Student: The target is a TIGR02647 family protein from Parachlamydiaceae bacterium.

Target sequence: MGNKSHTKDEKLMVCLYETALEANDVHAQFSRYDIGGKIGLHPKGIDTICVLLLQANFIKKGDQDKILLTKNGEELVHRLLRE

Starting nanobody, numbered sequentially along the chain: QVQLQESGGGLVQPGGSLRLSCAASGRLSSNYVMSWFRQAPGKEREFVAVALRDGSDTFYADSVQGRFTVSRDDAKNTVYLQMNSLKPEDTAVYYCAIANGGLNLSNYDYWGQGTQVTVSA

Here is the predicted structure of the unmutated complex.
């Protein structure tokens, strides 16, 4: 019935969330390229997506190339996963 | 294929209110995302608020939480930003943007021209 694929932005957010849950810290930092690589994204695409997610306050910068979820990002992912 | 027009900006005193409108013309998917951004002089554009789907899921930047409310009127293809308790820090050009097909921030396809909001001390 509701057969809807996630966009690349949404996949990145979900992957970041799931990786953070495995680490027992929803706001843990991870390399954006490790996260994007898990979902098959090209590094240039990862950069573009992360700039926009940062601007929209769904992620924030960690050390070096790392990213982590904001509270808004966590809430967005919860909504995405209920579908 | 979609055109956006913001309106409702203006000059207001601190503590005052304004209501911005963003009217969309053209074809929107059933799963579009509409966001408000703002840009103050000398600063990067920043996220303000987003309304997903039918407007039941809304998210706000921390700086405006509790003061701003986004809503949608899908019959008019219009989204609103009610701004209360305005502060001089809210002074900026406010933009609406639409991403068709769900949350697709890398691909905000349509942007408005912007409307100036000035909160003068």
């Amino acid at each position: 019935m509701g057969n809807k694929s996630h966009t690349k932005d949404e996949k990145l957010m979900v992957c970041l969330y799931e990786t953070a849950l495995e680490a027992n810290d929803v706001h843990a930092q991870f390399s954006r390229y490790d996260i994007g690589g898990k979902i098959g994204l090209h590094p240039k695409g990862i950069d573009t997506i992360c700039v926009l997610l940062l601007q929209a306050n769904f992620i924030k910068k960690g050390d070096q190339d790392k990213i982590l979820l904001t509270k808004n990002g966590e809430e967005l992912v919860h909504r995405l996963l209920r579908e | 294929q979609v055109q956006l027009q913001e309106s409702g900006g203006g000059l207001v005193q601190p503590g005052g209110s304004l209501r911005l409108s963003c009217a969309a013309s053209g074809r929107l998917s059933s799963n579009y995302v509409m966001s408000w951004f703002r840009q103050a002089p000398g600063k990067e554009r920043e996220f303000v608020a987003v309304a997903l789907r039918d407007g039941s899921d809304t998210f706000y930047a921390d700086s405006v939480q509790g003061r701003f409310t986004v809503s949608r009127d899908d019959a008019k293809n219009t989204v609103y930003l009610q701004m209360n308790s305005l502060k001089p820090e809210d002074t900026a050009v406010y933009y609406c943007a639409i991403a068709n097909g769900g949350l697709n921030l890398s691909n905000y396809d349509y942007w408005g021209q912007g409307t100036q909001v000035t909160v003068s001390a």

Every structure here, and every verdict on whether binding rises, falls or holds, is computed rather than measured.

What happens with asparagine in place of the binder's Leu103, in CDR3?

Tutor: Predicted affinity decreases. Neither version settles into a reliable pose on the target, so contacts cannot explain the difference. The starting design remains the parent sequence.

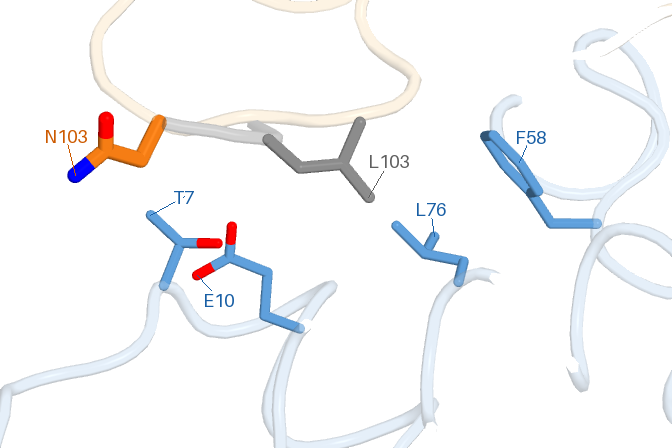
Asparagine in place of Leu103 with target Thr7, Glu10, Phe58 and Leu76, showing the old side chain in gray, the new in orange and the target's residues in blue. Dashes in these pictures mark polar contacts in a single prediction; the text counts only contacts that most of the models share.

Student: What about tyrosine in place of Asp54, in CDR2?

Tutor: Predicted affinity is essentially unchanged. A small acid becomes a large aromatic, but the binder's placement stays uncertain, and the mutation is not kept.

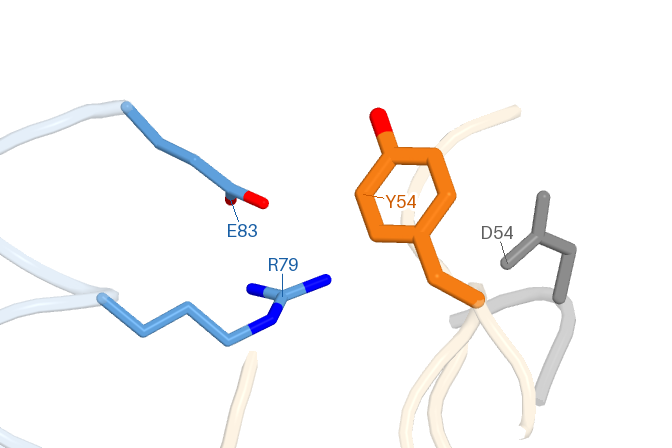
Tyrosine in place of Asp54, with target Arg79 and Glu83.

Student: And serine in place of Phe59, also in CDR2?

Tutor: Predicted affinity increases, and a well-defined pose appears. Ser59 hydrogen bonds to the target's Asn72 and the backbone of its Ala56, while resting against its Phe58. A small hydroxyl side chain probably reaches these partners where a bulky ring, unable to make such bonds, would get in the way. This design becomes the parent sequence.

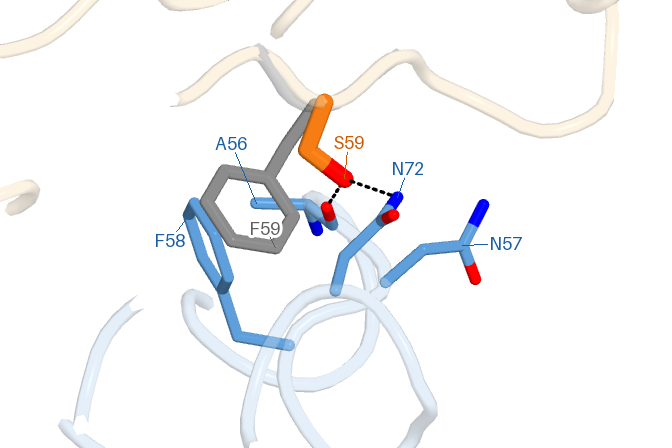
Serine in place of Phe59, with the old binder overlaid on the new pose and target Ala56, Asn57, Phe58 and Asn72.

Student: Suppose CDR2 takes glutamate in place of Arg53 and tyrosine in place of Ser59.

Tutor: There is a large decrease in predicted affinity, and the pose becomes uncertain. In the parent sequence, Arg53 lies against the target's Arg79 and forms a salt bridge with its Glu83. Glutamate could repel Glu83, while tyrosine returns a ring to position 59. Either might be responsible, and neither is kept.

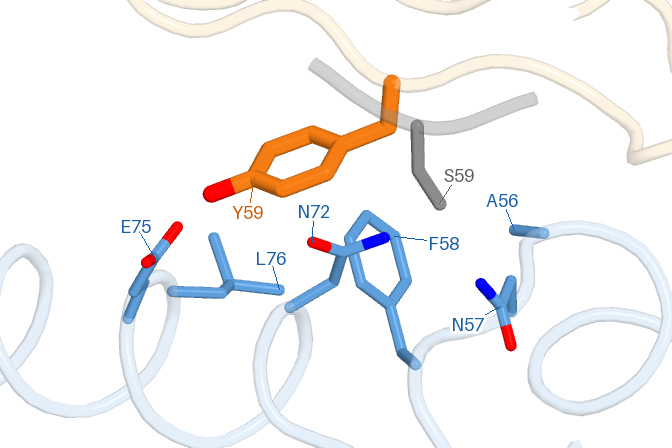
Tyrosine in place of Ser59, with target Ala56, Asn57, Phe58, Asn72, Glu75 and Leu76.

Student: How does serine in place of Leu103 fare?

Tutor: Predicted affinity decreases sharply, so the parent sequence stands. The backbone of Leu103 hydrogen bonds to the target's Thr7 and Glu10, and the residue nestles against Asp9, Glu10 and Phe58. With serine, no dependable pose remains. Since serine offers the same backbone groups, I infer that leucine's nonpolar bulk helps hold the loop where those bonds can form.

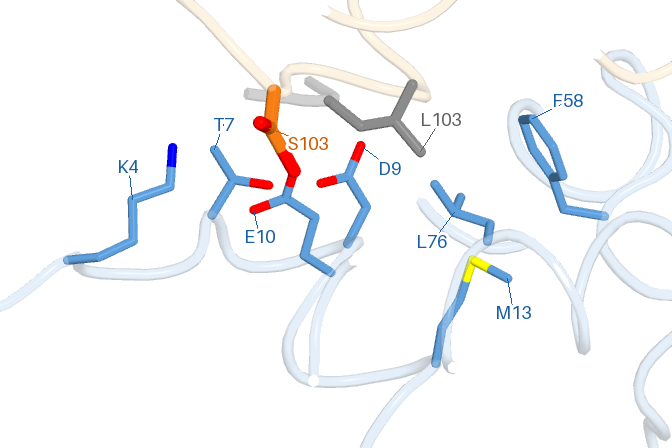
Serine in place of Leu103, with target residues including Thr7, Asp9, Glu10 and Phe58.

Student: What of aspartate in place of Ser56, in CDR2, with phenylalanine in place of Ser59?

Tutor: The pair brings a steep decrease in predicted affinity and is discarded. Ser56 only grazes the target's Arg79, whereas Ser59 makes two hydrogen bonds that phenylalanine cannot. The pose is unresolved, as it is in the starting design with Phe59. That casts suspicion on the ring without clearing the aspartate.

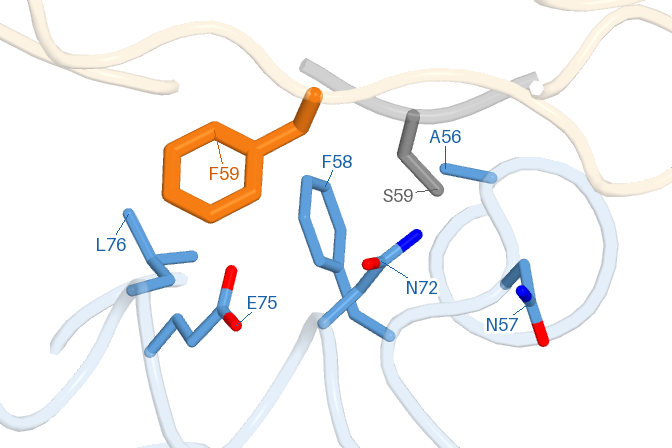
Phenylalanine in place of Ser59, with target Ala56, Asn57, Phe58, Asn72, Glu75 and Leu76.

Student: And asparagine in place of Arg53, with isoleucine in place of Ser59?

Tutor: Predicted affinity again decreases greatly, with no reliable pose. Neutral asparagine cannot form the salt bridge to the target's Glu83, and isoleucine has no hydroxyl for its Ala56 and Asn72. The two possible costs cannot be separated, and the parent sequence stays.

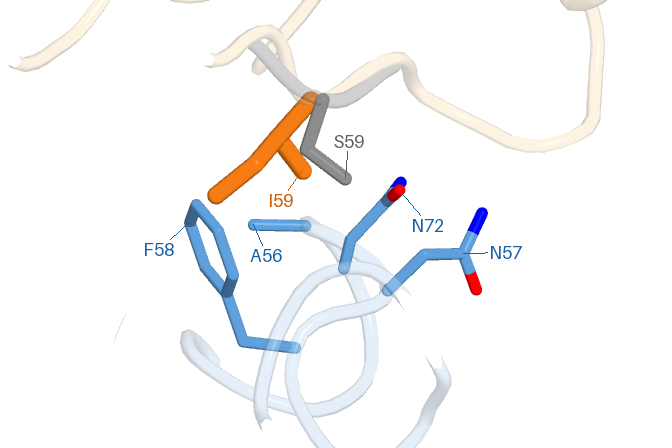
Isoleucine in place of Ser59, overlaid on the parent pose, with target Ala56, Asn57, Phe58 and Asn72.

Student: What does threonine in place of Ser59 do, alongside serine in place of Leu105 in CDR3?

Tutor: Predicted affinity decreases by a wide margin, and both are dropped. Leu105 presses against the target's Leu52 and Leu53, with a backbone hydrogen bond to its Asp9, but the variant has no settled pose. Serine may offer those leucines too little nonpolar surface. Threonine keeps the hydroxyl at 59, though its extra methyl might crowd the site.

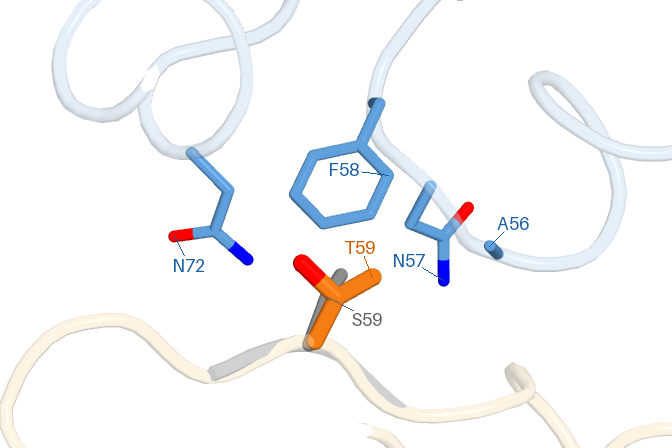
Threonine in place of Ser59, overlaid on the parent pose, with target Ala56, Asn57, Phe58 and Asn72.

Student: How about valine in place of Leu103 and isoleucine in place of Leu105?

Tutor: A large decrease in predicted affinity follows, so the leucines stay. Their contacts around the target's Asp9 give way to an uncertain pose. Both replacements are hydrophobic but branch closer to the backbone than leucine, which suggests that shape matters at one or both positions.

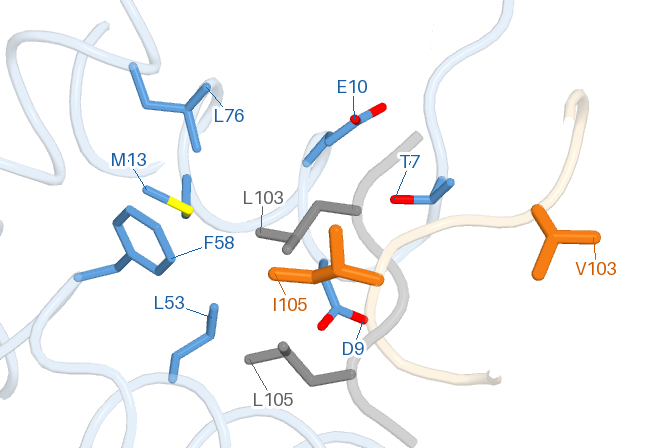
Valine in place of Leu103 and isoleucine in place of Leu105, overlaid on the parent pose, with target residues including Asp9, Glu10, Leu53 and Phe58.

Student: And threonine in place of both Ser56 and Leu103?

Tutor: Predicted affinity decreases heavily, and neither mutation is retained. The pose is again ill-defined. Ser56 has little contact to lose, while threonine at 103 is shorter and more polar than the leucine that meets the target's Phe58. That echoes the result with serine at 103, although this design does not isolate the cause.

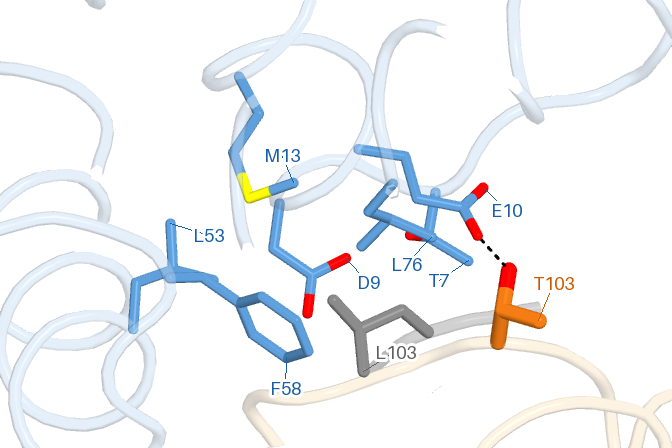
Threonine in place of Leu103, with target residues including Thr7, Asp9, Glu10 and Phe58.

Student: What comes of aspartate in place of Arg53 and tyrosine in place of Leu105?

Tutor: The decrease in predicted affinity is large, and the parent sequence holds. No trustworthy pose emerges. Aspartate swaps attraction to the target's Glu83 for possible repulsion, and tyrosine may be too big for the space beside the target's Leu52 and Leu53.

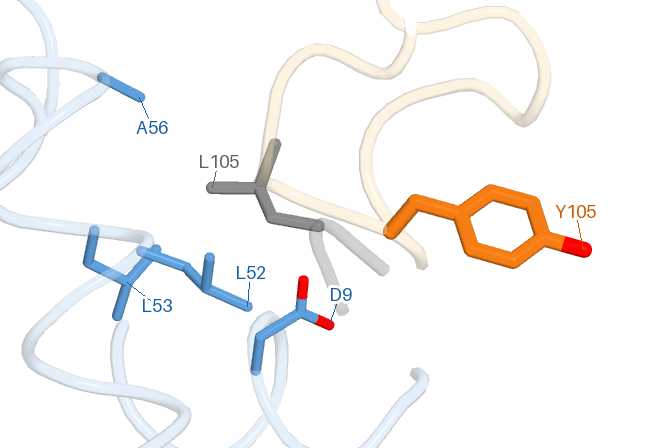
Tyrosine in place of Leu105, with target Asp9, Leu52, Leu53 and Ala56.

Student: What about tyrosine in place of Asp54, now with alanine in place of Tyr108 in CDR3?

Tutor: Predicted affinity increases greatly, and this becomes the parent sequence. The contacts do not explain the gain. Asp54 has no consistent contact, Tyr54 only brushes the target's Arg79, and position 108 has no lasting partner either way. Leu105 even loses touch with the target's Leu53. The earlier design with Tyr54 still carries Phe59 and lacks a clear pose, so it cannot tell us which mutation matters here.

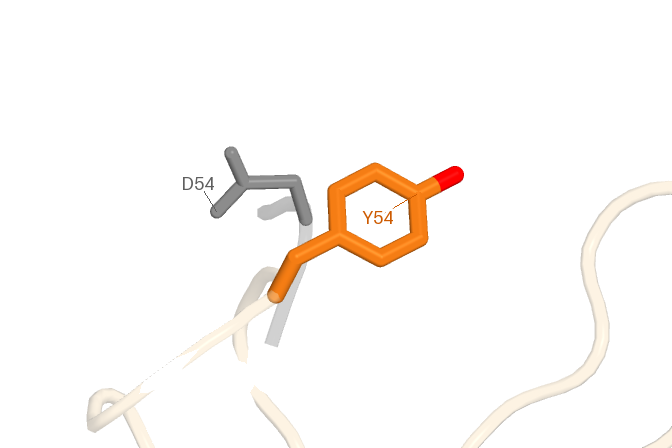
Tyrosine in place of Asp54, with no target residue near enough to be drawn.

Student: And lysine in place of Arg53?

Tutor: Predicted affinity holds about level. Arg53 pairs with the target's Glu83 but now also sits close to the like charge of its Arg79. Lysine keeps the salt bridge without that close approach, to no clear benefit. The two bases seem interchangeable here, and arginine stays.

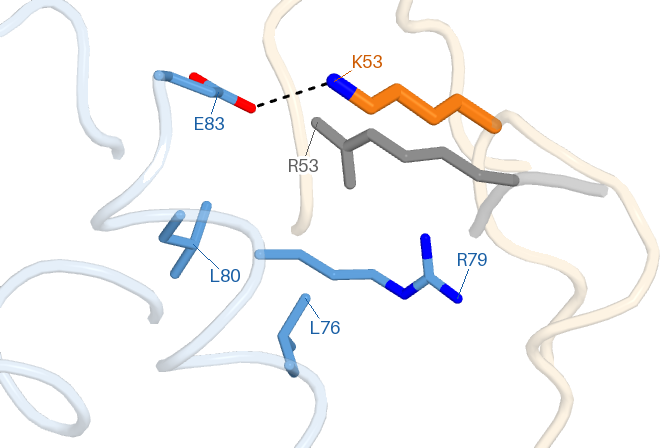
Lysine in place of Arg53, with target Leu76, Arg79, Leu80 and Glu83.

Student: What does arginine in place of Asn104, in CDR3, do?

Tutor: It leaves predicted affinity much the same. Both residues lean on the target's Thr7, and the added charge finds no salt bridge, so this contact seems to depend little on which of them makes it. The parent sequence keeps asparagine.

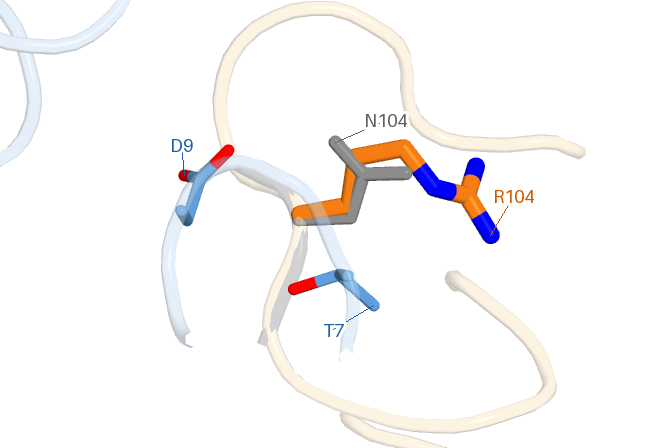
Arginine in place of Asn104, with target Thr7 and Asp9.

Student: How about tryptophan in place of Arg53 and glycine in place of Asp57, both in CDR2?

Tutor: Predicted affinity increases, and both enter the parent sequence. Trp53 lies against the target's Leu76 and Leu80 and reaches its Glu83 with a hydrogen bond instead of a salt bridge. That suits tryptophan, a broad nonpolar ring with a hydrogen bond donor, and removes the positive charge beside the target's Arg79.

Gly57 gives up the packing and salt bridge that Asp57 has with Arg79. Meanwhile, Tyr54 settles against the target's Glu75 and Leu76 and hydrogen bonds to the Leu76 backbone. The new aromatic contacts plausibly outweigh the lost salt bridges, but neither mutation can take the credit alone.

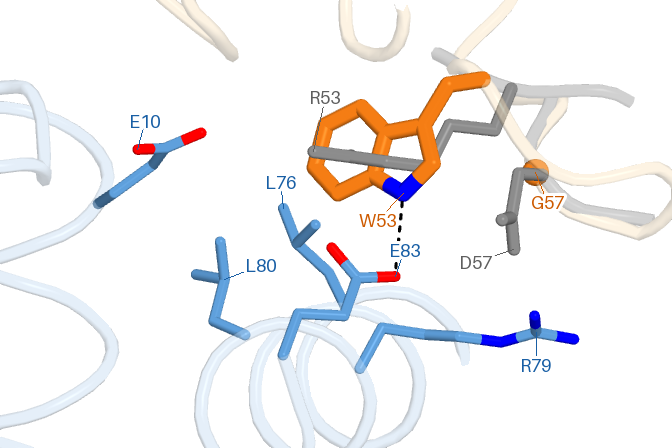
Tryptophan in place of Arg53 and glycine in place of Asp57, with target residues including Leu76, Arg79, Leu80 and Glu83.

Student: And histidine in place of Tyr54, with isoleucine in place of Leu105?

Tutor: Predicted affinity decreases steeply, and neither is carried forward. Tyr54 touches the target's Glu75, Leu76 and Arg79 and makes its hydrogen bond, whereas the smaller His54 holds no consistent contact. Ile105 keeps the backbone bond to the target's Asp9 and the contact with its Leu52, and adds one with its Phe58.

Elsewhere, the binder's Phe37 gains contact with the target's Leu52, but binder Ser56, Leu103 and Asn104 part from target Glu75, Leu76 and Thr7, respectively. Losing the tyrosine looks the likelier cause, yet isoleucine at 105 also appears in an earlier large decrease and may contribute.

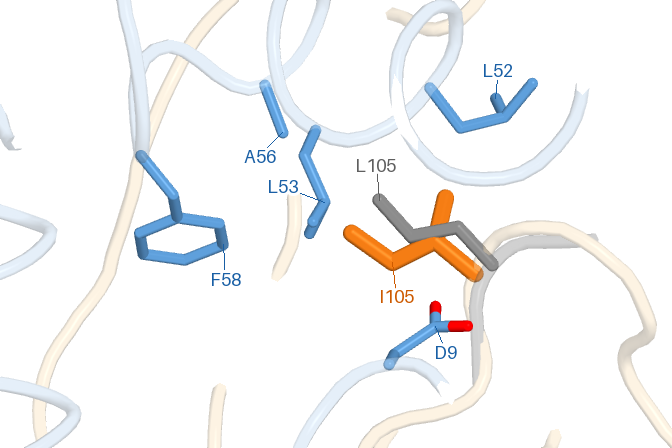
Isoleucine in place of Leu105, with target Asp9, Leu52, Leu53, Ala56 and Phe58.

Student: Which design is best overall?

Tutor: The one carrying Trp53, Tyr54, Gly57, Ser59 and Ala108. Its predicted affinity is far above that of the start, and its interface is modelled with confidence.

Its sequence is: QVQLQESGGGLVQPGGSLRLSCAASGRLSSNYVMSWFRQAPGKEREFVAVALWYGSGTSYADSVQGRFTVSRDDAKNTVYLQMNSLKPEDTAVYYCAIANGGLNLSNADYWGQGTQVTVSA

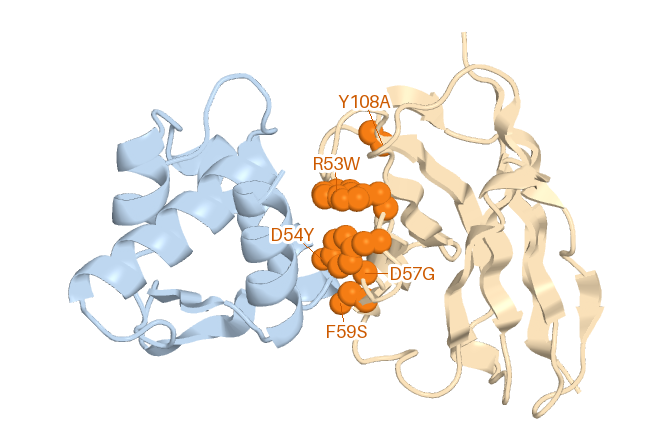
The whole final complex, with the target in pale blue, the binder in pale orange and the side chains that differ from the start as orange spheres.

Student: So what does this target want from a binder?

Tutor: The predictions favor serine at binder position 59, small enough to sit by the target's Phe58 and hydrogen bond to its Ala56 and Asn72. They favor leucine at 103 and 105, packing on the target's Phe58 and Leu52, respectively, while the loop's backbone bonds to its Thr7, Asp9 and Glu10. Along the target helix bearing Glu75, Leu76 and Leu80, they favor large aromatics that can also hydrogen bond, namely Trp53 and Tyr54.

Binder Val50 and Leu52 also pack on the target's Phe58, and framework residues Phe47, Tyr60 and Asp62 meet its Gln55 to Asn57, though none of these is varied. Position 104 accepts asparagine or arginine.

The clearest things to avoid are phenylalanine at 59 and a small polar residue at 103. On weaker evidence from paired mutations, the predictions also disfavor other replacements for Ser59, acids or asparagine at 53, histidine at 54, and even similar hydrophobic substitutes for the two CDR3 leucines.